Engineer: How does a nanobody grip a site that mixes exposed aromatic rings, acidic side chains and open loop backbone? The target is the mitochondrial splicing suppressor 51-like C-terminal domain-containing protein from Saprolegniaceae.

Target sequence: MWQQPPTTWDDFSRWAAPVLKETAPIEELSYAHSRSMTILKALERAKLLSTPGVQHKKHKTTVAPTKKKLVLHIVGADQREGTSVPATLKVFEVLLAAFGSAGQPDHGYEELVLVLIGPNVEQRLHGTASTSAIPGSDKSVCVVYASELWSEHLAGPMYLSPSAIFCFNAGVWGYDEWLPTFALMMTEEPKTPIVITSYNALEAIDDADCLDDLEMAFVWRWRHEVNAFWCLTQRATQHTLPDRVLNENQSWQCIAATPH

Starting nanobody: QVQLVESGGGLVQAGGSLRLSCAASGYSVSNSVFGWFRQAPGKEREGVAAMSSGGRRTLYADSVKGRFTISRDKGKNTVYLQMDSLKPEDTATYYCAATSPGRSISFFDQWGQGTQVTVSS

Structure prediction before any mutation:
């Protein structure tokens, strides 16, 4: 599963069949699993599906092995990423199953760390970390909740350097605080890809225009484009500007301070 | 809680101008996306204009581009809609709306009571 992600929603059902007893229409499956598949495809594109096998060579003294962690920051998280540990594990269940399914060769990570960061993260979970075994695997998942700005999390005791940062449906155009946040992320984590999704192509263009105003050097790892794993269910609960339909993760783009 | 109060509506001749005001309380206009929406009798509510939390970016419906301007006065915690070259089809109840902080510009969950604009031919 992990080493061979699907390419489309049509391929998803076959790929996920060992994990999901699926009787739902693809629209409903896309609503449930767009975040997992967006993460998995971004990690594939960024060549982060396997650890490089880093080792320390300073001396031969045996120290308790440090777990090889894949650390993901989900910045701007809210109720869509779950308001309890079980709910979050459910939101990301196909990502977890793929991570735990360890193909040939094994990807080399031992633990997936999901750090949910933002002012809309469930306040009663703030500052908690919860580790669970992945069923049928020797691998684990840790969920960390930070009801705070990314800058506050960086300064705090629970900070872990991310392998990738995800900002789902960020609305960069609408919230001026994103720009200093991206600048700080790229200053502190220059190699880390920052994946930004949008509800539609017009919002992705507006977000890109805002990012062009950053007063620092950075690169587009990829420009805004349609995300193959966008949510096929439209959100119909609020009026929007004309021609602005709401499909979660419809478009995506990626920035970083360095090319890779 | 957040409160949004619109004012400045009224009756105006075609080709005329009005300025709508939206006074915000309970938070700063710098923390949310603000939008103007309108609803004519028997029609769906439609978005007219929106402005980013810092006022740096604005969006307009095609039907009002070049005629309407959204702006703000940060000192008065107020958002405006300047409406010029008004047409009879601009007749509607106009609503000010805002997002909760950190939500996409597409999730307006705070609403005013509305102000009536009537454009006679």
């Amino acid at each position: 599963m992990w080493q061979q992600p699907p390419t489309t929603w049509d391929d998803f059902s076959r790929w996920a069949a060992p994990v999901l007893k699926e009787t739902a229409p693809i629209e409903e499956l896309s609503y449930a699993h767009s975040r997992s598949m967006t993460i998995l495809k971004a990690l594939e594109r960024a060549k982060l599906l396997s650890t490089p096998g880093v080792q320390h060579k300073k001396h031969k003294t045996t120290v308790a092995p440090t777990k090889k962690k894949l650390v993901l920051h989900i910045v701007g998280a809210d109720q869509r990423e779950g308001t309890s540990v079980p709910a979050t594990l459910k939101v990301f269940e196909v990502l977890l199953a793929a991570f735990g399914s360890a193909g040939q060769p094994d990807h080399g990570y031992e633990e997936l760390v999901l750090v949910l960061i933002g002012p809309n993260v469930e306040q009663r979970l703030h500052g908690t970390a919860s580790t669970s075994a992945i069923p049928g695997s020797d691998k684990s998942v840790c969920v960390v909740y930070a009801s705070e700005l990314w800058s506050e999390h960086l300064a705090g005791p629970m900070y872990l350097s991310p392998s990738a940062i995800f900002c789902f449906n960020a609305g960069v155009w609408g919230y001026d605080e994103w720009l200093p946040t991206f600048a700080l992320m790229m200053t502190e984590e220059p190699k880390t890809p920052i994946v930004i999704t949008s509800y539609n192509a017009l919002e992705a263009i507006d977000d890109a225009d805002c990012l062009d105003d950053l007063e620092m050097a950075f690169v587009w790892r990829w420009r805004h484009e349609v995300n193959a794993f966008w949510c096929l269910t439209q959100r119909a609960t609020q009026h929007t500007l004309p021609d602005r339909v709401l499909n979660e993760n419809q478009s995506w783009q990626c920035i970083a301070a360095t090319p890779h | 809680q957040v409160q949004l109060v619109e004012s400045g509506g009224g009756l105006v001749q075609a080709g005329g101008s009005l300025r709508l005001s939206c006074a915000a309380s309970g938070y700063s206009v710098s923390n949310s996306v603000f939008g103007w929406f309108r609803q004519a009798p028997g029609k769906e509510r439609e978005g007219v204009a929106a402005m980013s939390s810092g006022g740096r970016r604005t969006l307009y419906a095609d039907s009002v581009k070049g005629r309407f301007t959204i702006s703000r006065d940060k000192g008065k915690n107020t958002v405006y809609l300047q409406m010029d070259s008004l047409k009879p089809e601009d007749t509607a109840t106009y609503y000010c709306a805002a997002t909760s902080p950190g939500r996409s510009i597409s999730f307006f969950d705070q609403w005013g009571q509305g102000t009536q604009v009537t454009v006679s031919s």

Analyst: It has to cover greasy surface while satisfying the polar groups alongside. Every structure here is predicted, and each verdict on binding comes from those models, without measurement. Numbering is sequential along each chain, not by an antibody scheme.

Engineer: Take G54->N + P101->T. The backbone of binder G54, in CDR2, hydrogen-bonds to target D176, and that of P101, in CDR3, to target N120.

Analyst: Predicted affinity is lower, and no reliable binding pose emerges. Glycine and proline both shape loops, so either loss could be responsible. The start remains the running best.

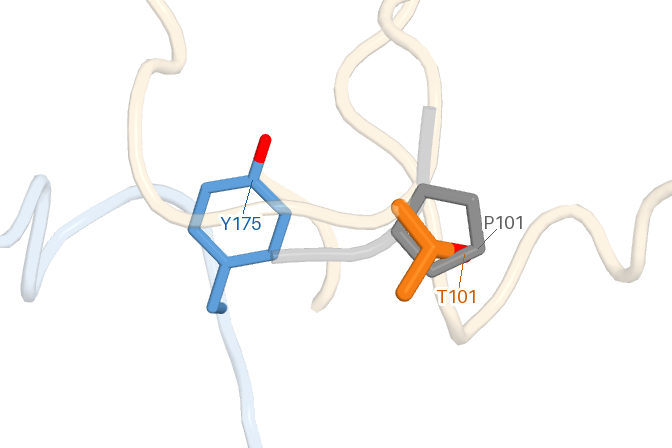
P101->T near target Y175, with the old side chain gray, the new one orange and target residues blue. Each close-up shows one of several predicted models, with close polar atoms joined by dashes; only those that persist from model to model count as bonds in the text.

Engineer: What about F34->M? This CDR1 residue has no consistent target contact.

Analyst: It scores level with the start and is not kept. Methionine also stays off the target, which probably explains the indifference.

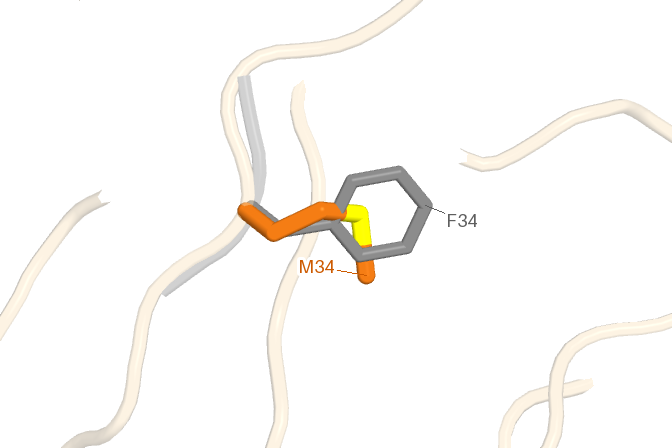
F34->M, with no target residue close enough to draw.

Engineer: In V33->A + S106->Q, CDR1's V33 rests against target G174 and Y175, and CDR3's S106 against target L246.

Analyst: Predicted affinity is essentially unchanged, so neither stays. Alanine only grazes G174, while glutamine still meets L246.

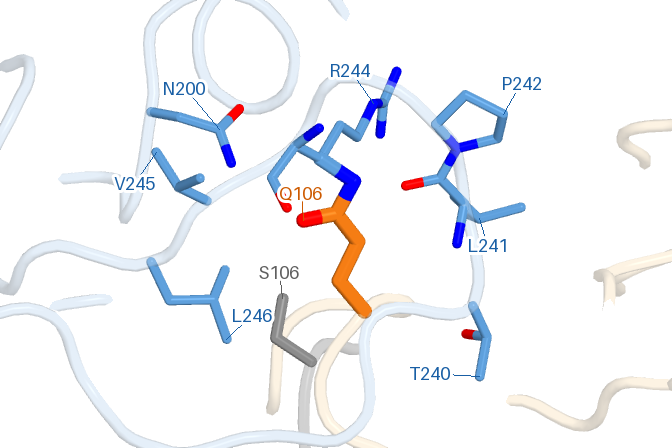
S106->Q among target N200, L241, R244 and L246.

Engineer: And T58->I + S106->Q? T58, in CDR2, makes no lasting contact, and S106 leans on target L246.

Analyst: The modelled interface holds steady, and the start stands. I58 remains uninvolved. Q106 adds packing on target Y199 and a hydrogen bond to E203, but binder S100 loses its backbone bond to Y175, perhaps cancelling the gain.

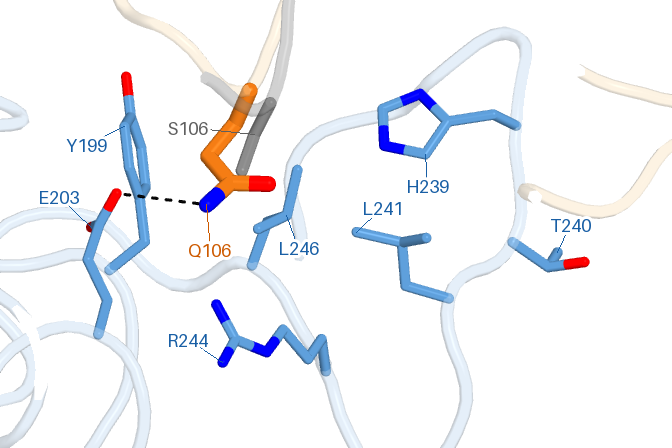
S106->Q near target Y199, E203 and L246.

Engineer: Consider N31->K + S52->N. CDR1's N31 brushes target Y175, and CDR2's S52 lies against target W173 and G174.

Analyst: This candidate outperforms the start in silico and becomes the running best. N52 keeps that packing and hydrogen-bonds to D176 and the W173 backbone. Binder framework residues R45 and W111 gain bonds too, although G54 loses its own. K31 still only brushes Y175, so the asparagine's longer polar reach is the likelier cause, though it is not isolated.

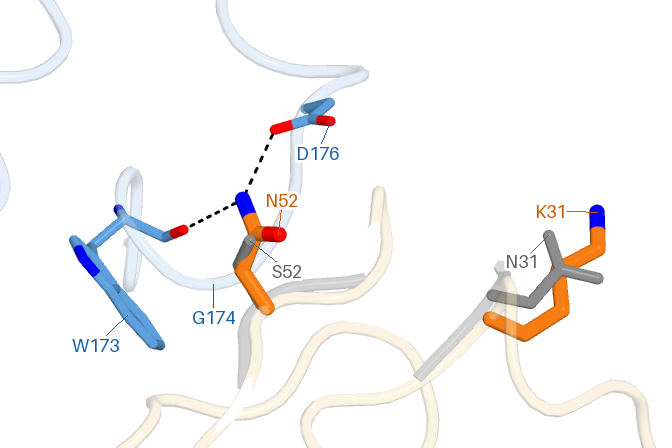
S52->N and N31->K, with target W173, G174 and D176.

Engineer: What does V33->A do alone, given the valine's packing on target G174 and Y175?

Analyst: It scores about the same as the running best and is dropped. Alanine hardly reaches either residue, suggesting that this packing contributes little.

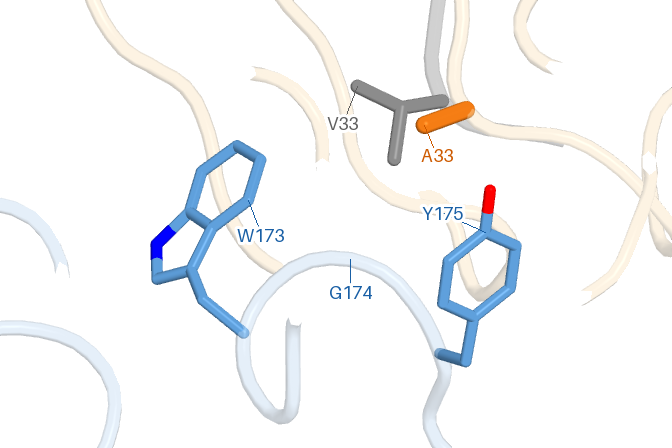
V33->A beside target W173, G174 and Y175.

Engineer: Take R103->S + S106->Q. CDR3's R103 forms a salt bridge with target D78, a hydrogen bond to Q79 and a backbone bond to Y175. S106 bonds to target N200 and touches L246.

Analyst: Predicted affinity barely moves, and neither change is kept. S103 retains only the backbone bond, while Q106 lies against target R244 and L246. The salt bridge looks dispensable.

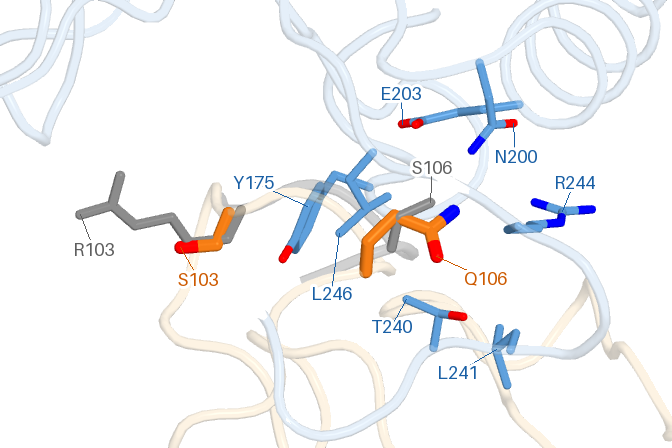
S106->Q and R103->S, with target Y175, N200, R244 and L246.

Engineer: How about S53->N + L59->T, both in CDR2? S53 bonds to the target's G174 backbone and sits against Y175, while L59 covers target W173.

Analyst: The modelled interface improves, making this the running best. N53 keeps the backbone-to-backbone bond and the Y175 contact, and adds hydrogen bonds to E177 and the D176 backbone. T59 still meets W173. An amide plausibly suits this acidic stretch, but the two changes share the credit.

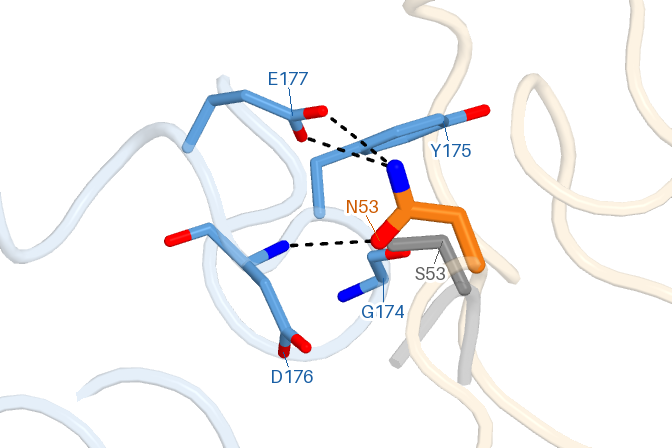
S53->N beside target G174, Y175, D176 and E177.

Engineer: Then S32->Y + N53->P? CDR1's S32 skims target Y175, and N53 engages target G174 through E177.

Analyst: Predicted affinity is far lower, with no dependable pose, so both are discarded. Proline has neither a backbone NH nor a side-chain amide to donate hydrogen bonds, and tyrosine may crowd the loop. Either could explain it.

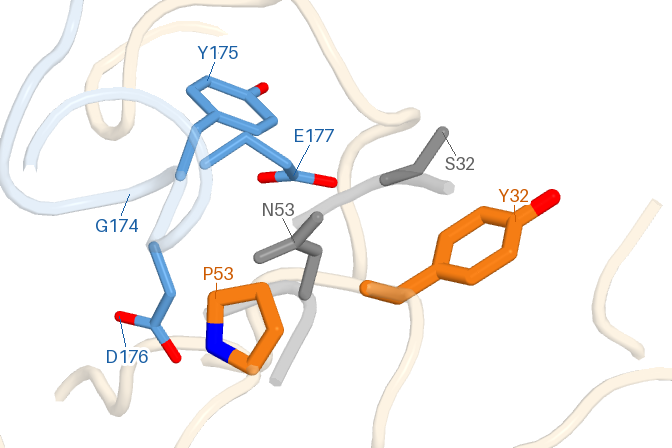
N53->P and S32->Y, with target G174, Y175, D176 and E177.

Engineer: What of F108->L? This CDR3 ring makes only glancing contact with target H239.

Analyst: It scores above the running best and replaces it. Leucine just grazes target L241, and binder I105 loses its packing there. The contacts do not explain the gain.

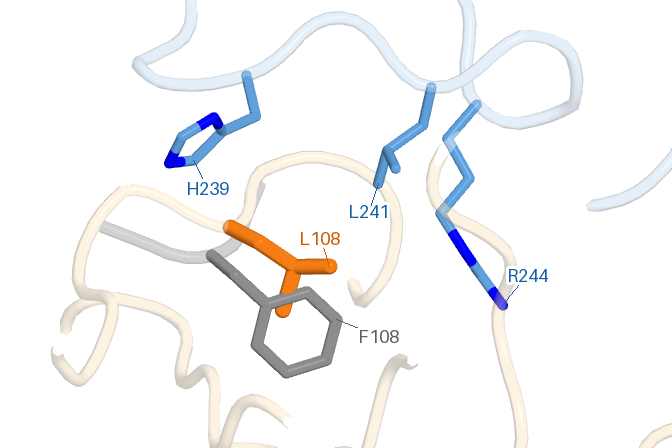
F108->L near target H239, L241 and R244.

Engineer: On this background, what about V33->A + S106->Q? V33 still meets target G174 and Y175, while S106 now lies against target Y199 and bonds to N200 and E203.

Analyst: The candidate ties in silico and is set aside. A33 loosens its contacts. Q106 keeps the Y199 contact and N200 bond but merely rests against E203, so either polar residue seems to fit.

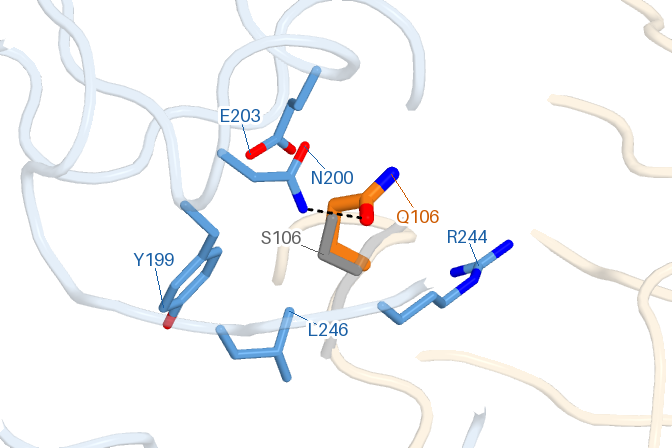
S106->Q among target Y199, N200 and E203.

Engineer: Consider S106->Q + F107->S. S106 has those same partners, and CDR3's F107 nestles against target R235, T237 and L246.

Analyst: The modelled interface deteriorates, leaving the running best in place. Q106 packs without hydrogen bonds, S107 offers only a bond to R235, and binder P101 and G102 lose their backbone bonds. Since Q106 is tolerated in other candidates, losing the ring's broad surface is the probable cause.

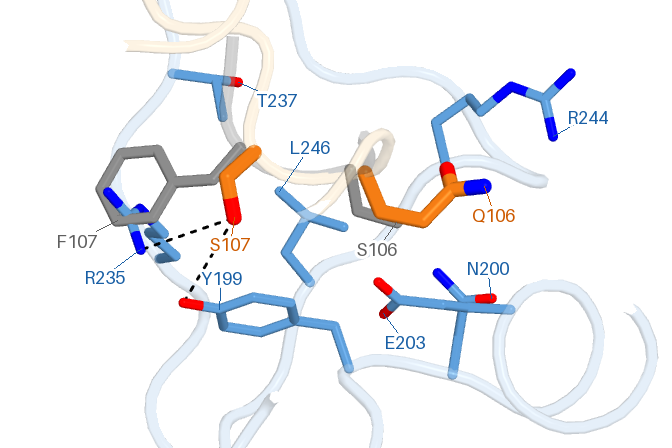
S106->Q and F107->S, with target Y199, E203, R235, T237 and L246.

Engineer: And P101->V + S104->D, both in CDR3? P101's backbone bonds to target N120, while S104 touches target Y199 and bonds to E203.

Analyst: It scores far below the running best and is dropped. The pose shifts, and V101 scarcely reaches N120. D104 gains a salt bridge with target R80 and a bond to Y199, but leaves E203. Repulsion from that glutamate, or a loop loosened without proline, could be at work.

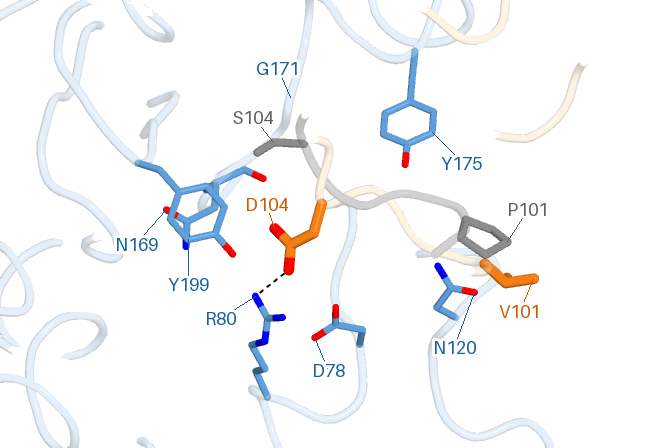
S104->D and P101->V, with target R80, N120, Y175 and Y199.

Engineer: What happens on reverting with K31->N + N52->S? K31 grazes target Y175, while N52 packs against target W173 and G174 and bonds to D176 and the W173 backbone.

Analyst: The reversion underperforms in silico and is not adopted. N31 grazes Y175 as lysine does. S52 keeps G174 and D176 but loses W173, and new backbone bonds from binder G54 and R56 to D176 apparently fail to compensate. That again points to N52.

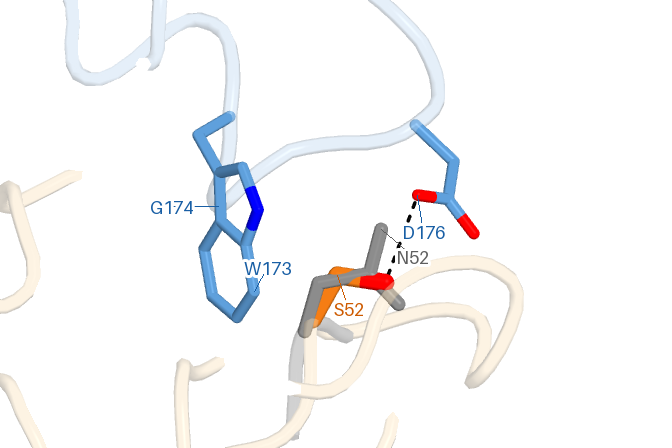
N52->S beside target W173, G174 and D176.

Engineer: Take K31->M + R103->V. K31 lightly touches target Y175. R103 bonds to it through the backbone and sits near the like charge of target R235.

Analyst: Predicted affinity is lower, so the running best stays. Both Y175 contacts persist, leaving the drop unexplained. Serine is tolerated at 103 in another candidate, so branched, greasy valine may suit the loop poorly, but M31 cannot be excluded.

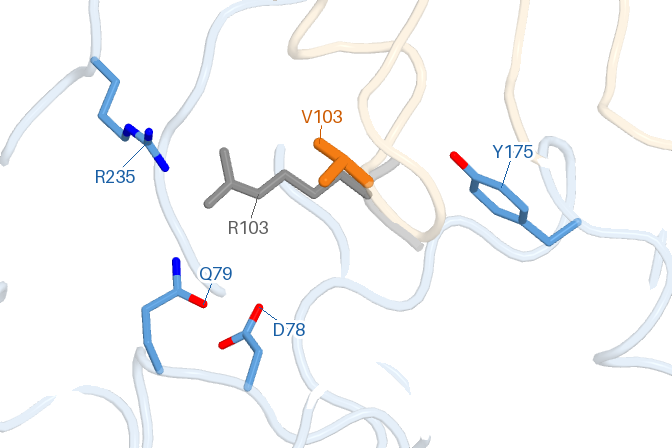
R103->V near target D78, Q79, Y175 and R235.

Engineer: Which design comes out best overall?

Analyst: The one carrying N31->K + S52->N + S53->N + L59->T + F108->L. It scores far above the start, with a confidently predicted interface.

Final sequence: QVQLVESGGGLVQAGGSLRLSCAASGYSVSKSVFGWFRQAPGKEREGVAAMNNGGRRTTYADSVKGRFTISRDKGKNTVYLQMDSLKPEDTATYYCAATSPGRSISFLDQWGQGTQVTVSS

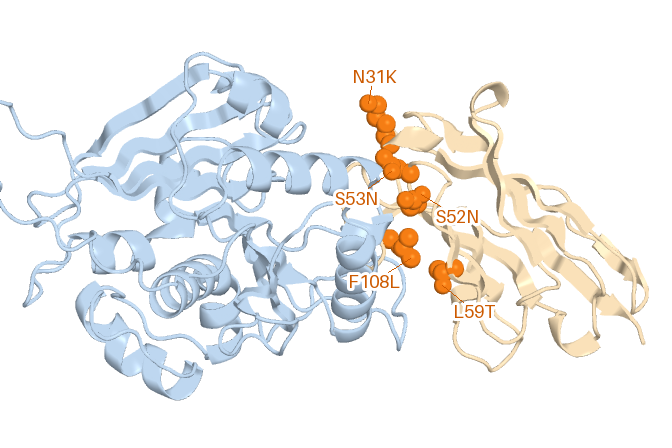
The whole final complex, with the target pale blue, the binder pale orange and the side chains that differ from the start as orange spheres.

Engineer: What does this target want from a binder?

Analyst: The predictions favor asparagines at binder positions 52 and 53, hydrogen-bonding along target W173 to E177, with R57 and T59 against W173. In CDR3, they favor proline at 101, backbone bonds to Y175, neutral polar residues at 104 and 106 near Y199 and E203, a broad hydrophobic ring at 107, and leucine over phenylalanine at 108. Positions 33, 34 and 58 tolerate the substitutions tried.

The predictions argue against replacing G54 or P101, shrinking 107, or placing tyrosine at 32, proline at 53, aspartate at 104, methionine at 31 or valine at 103. Each of those warnings comes from paired changes, so individual blame remains uncertain.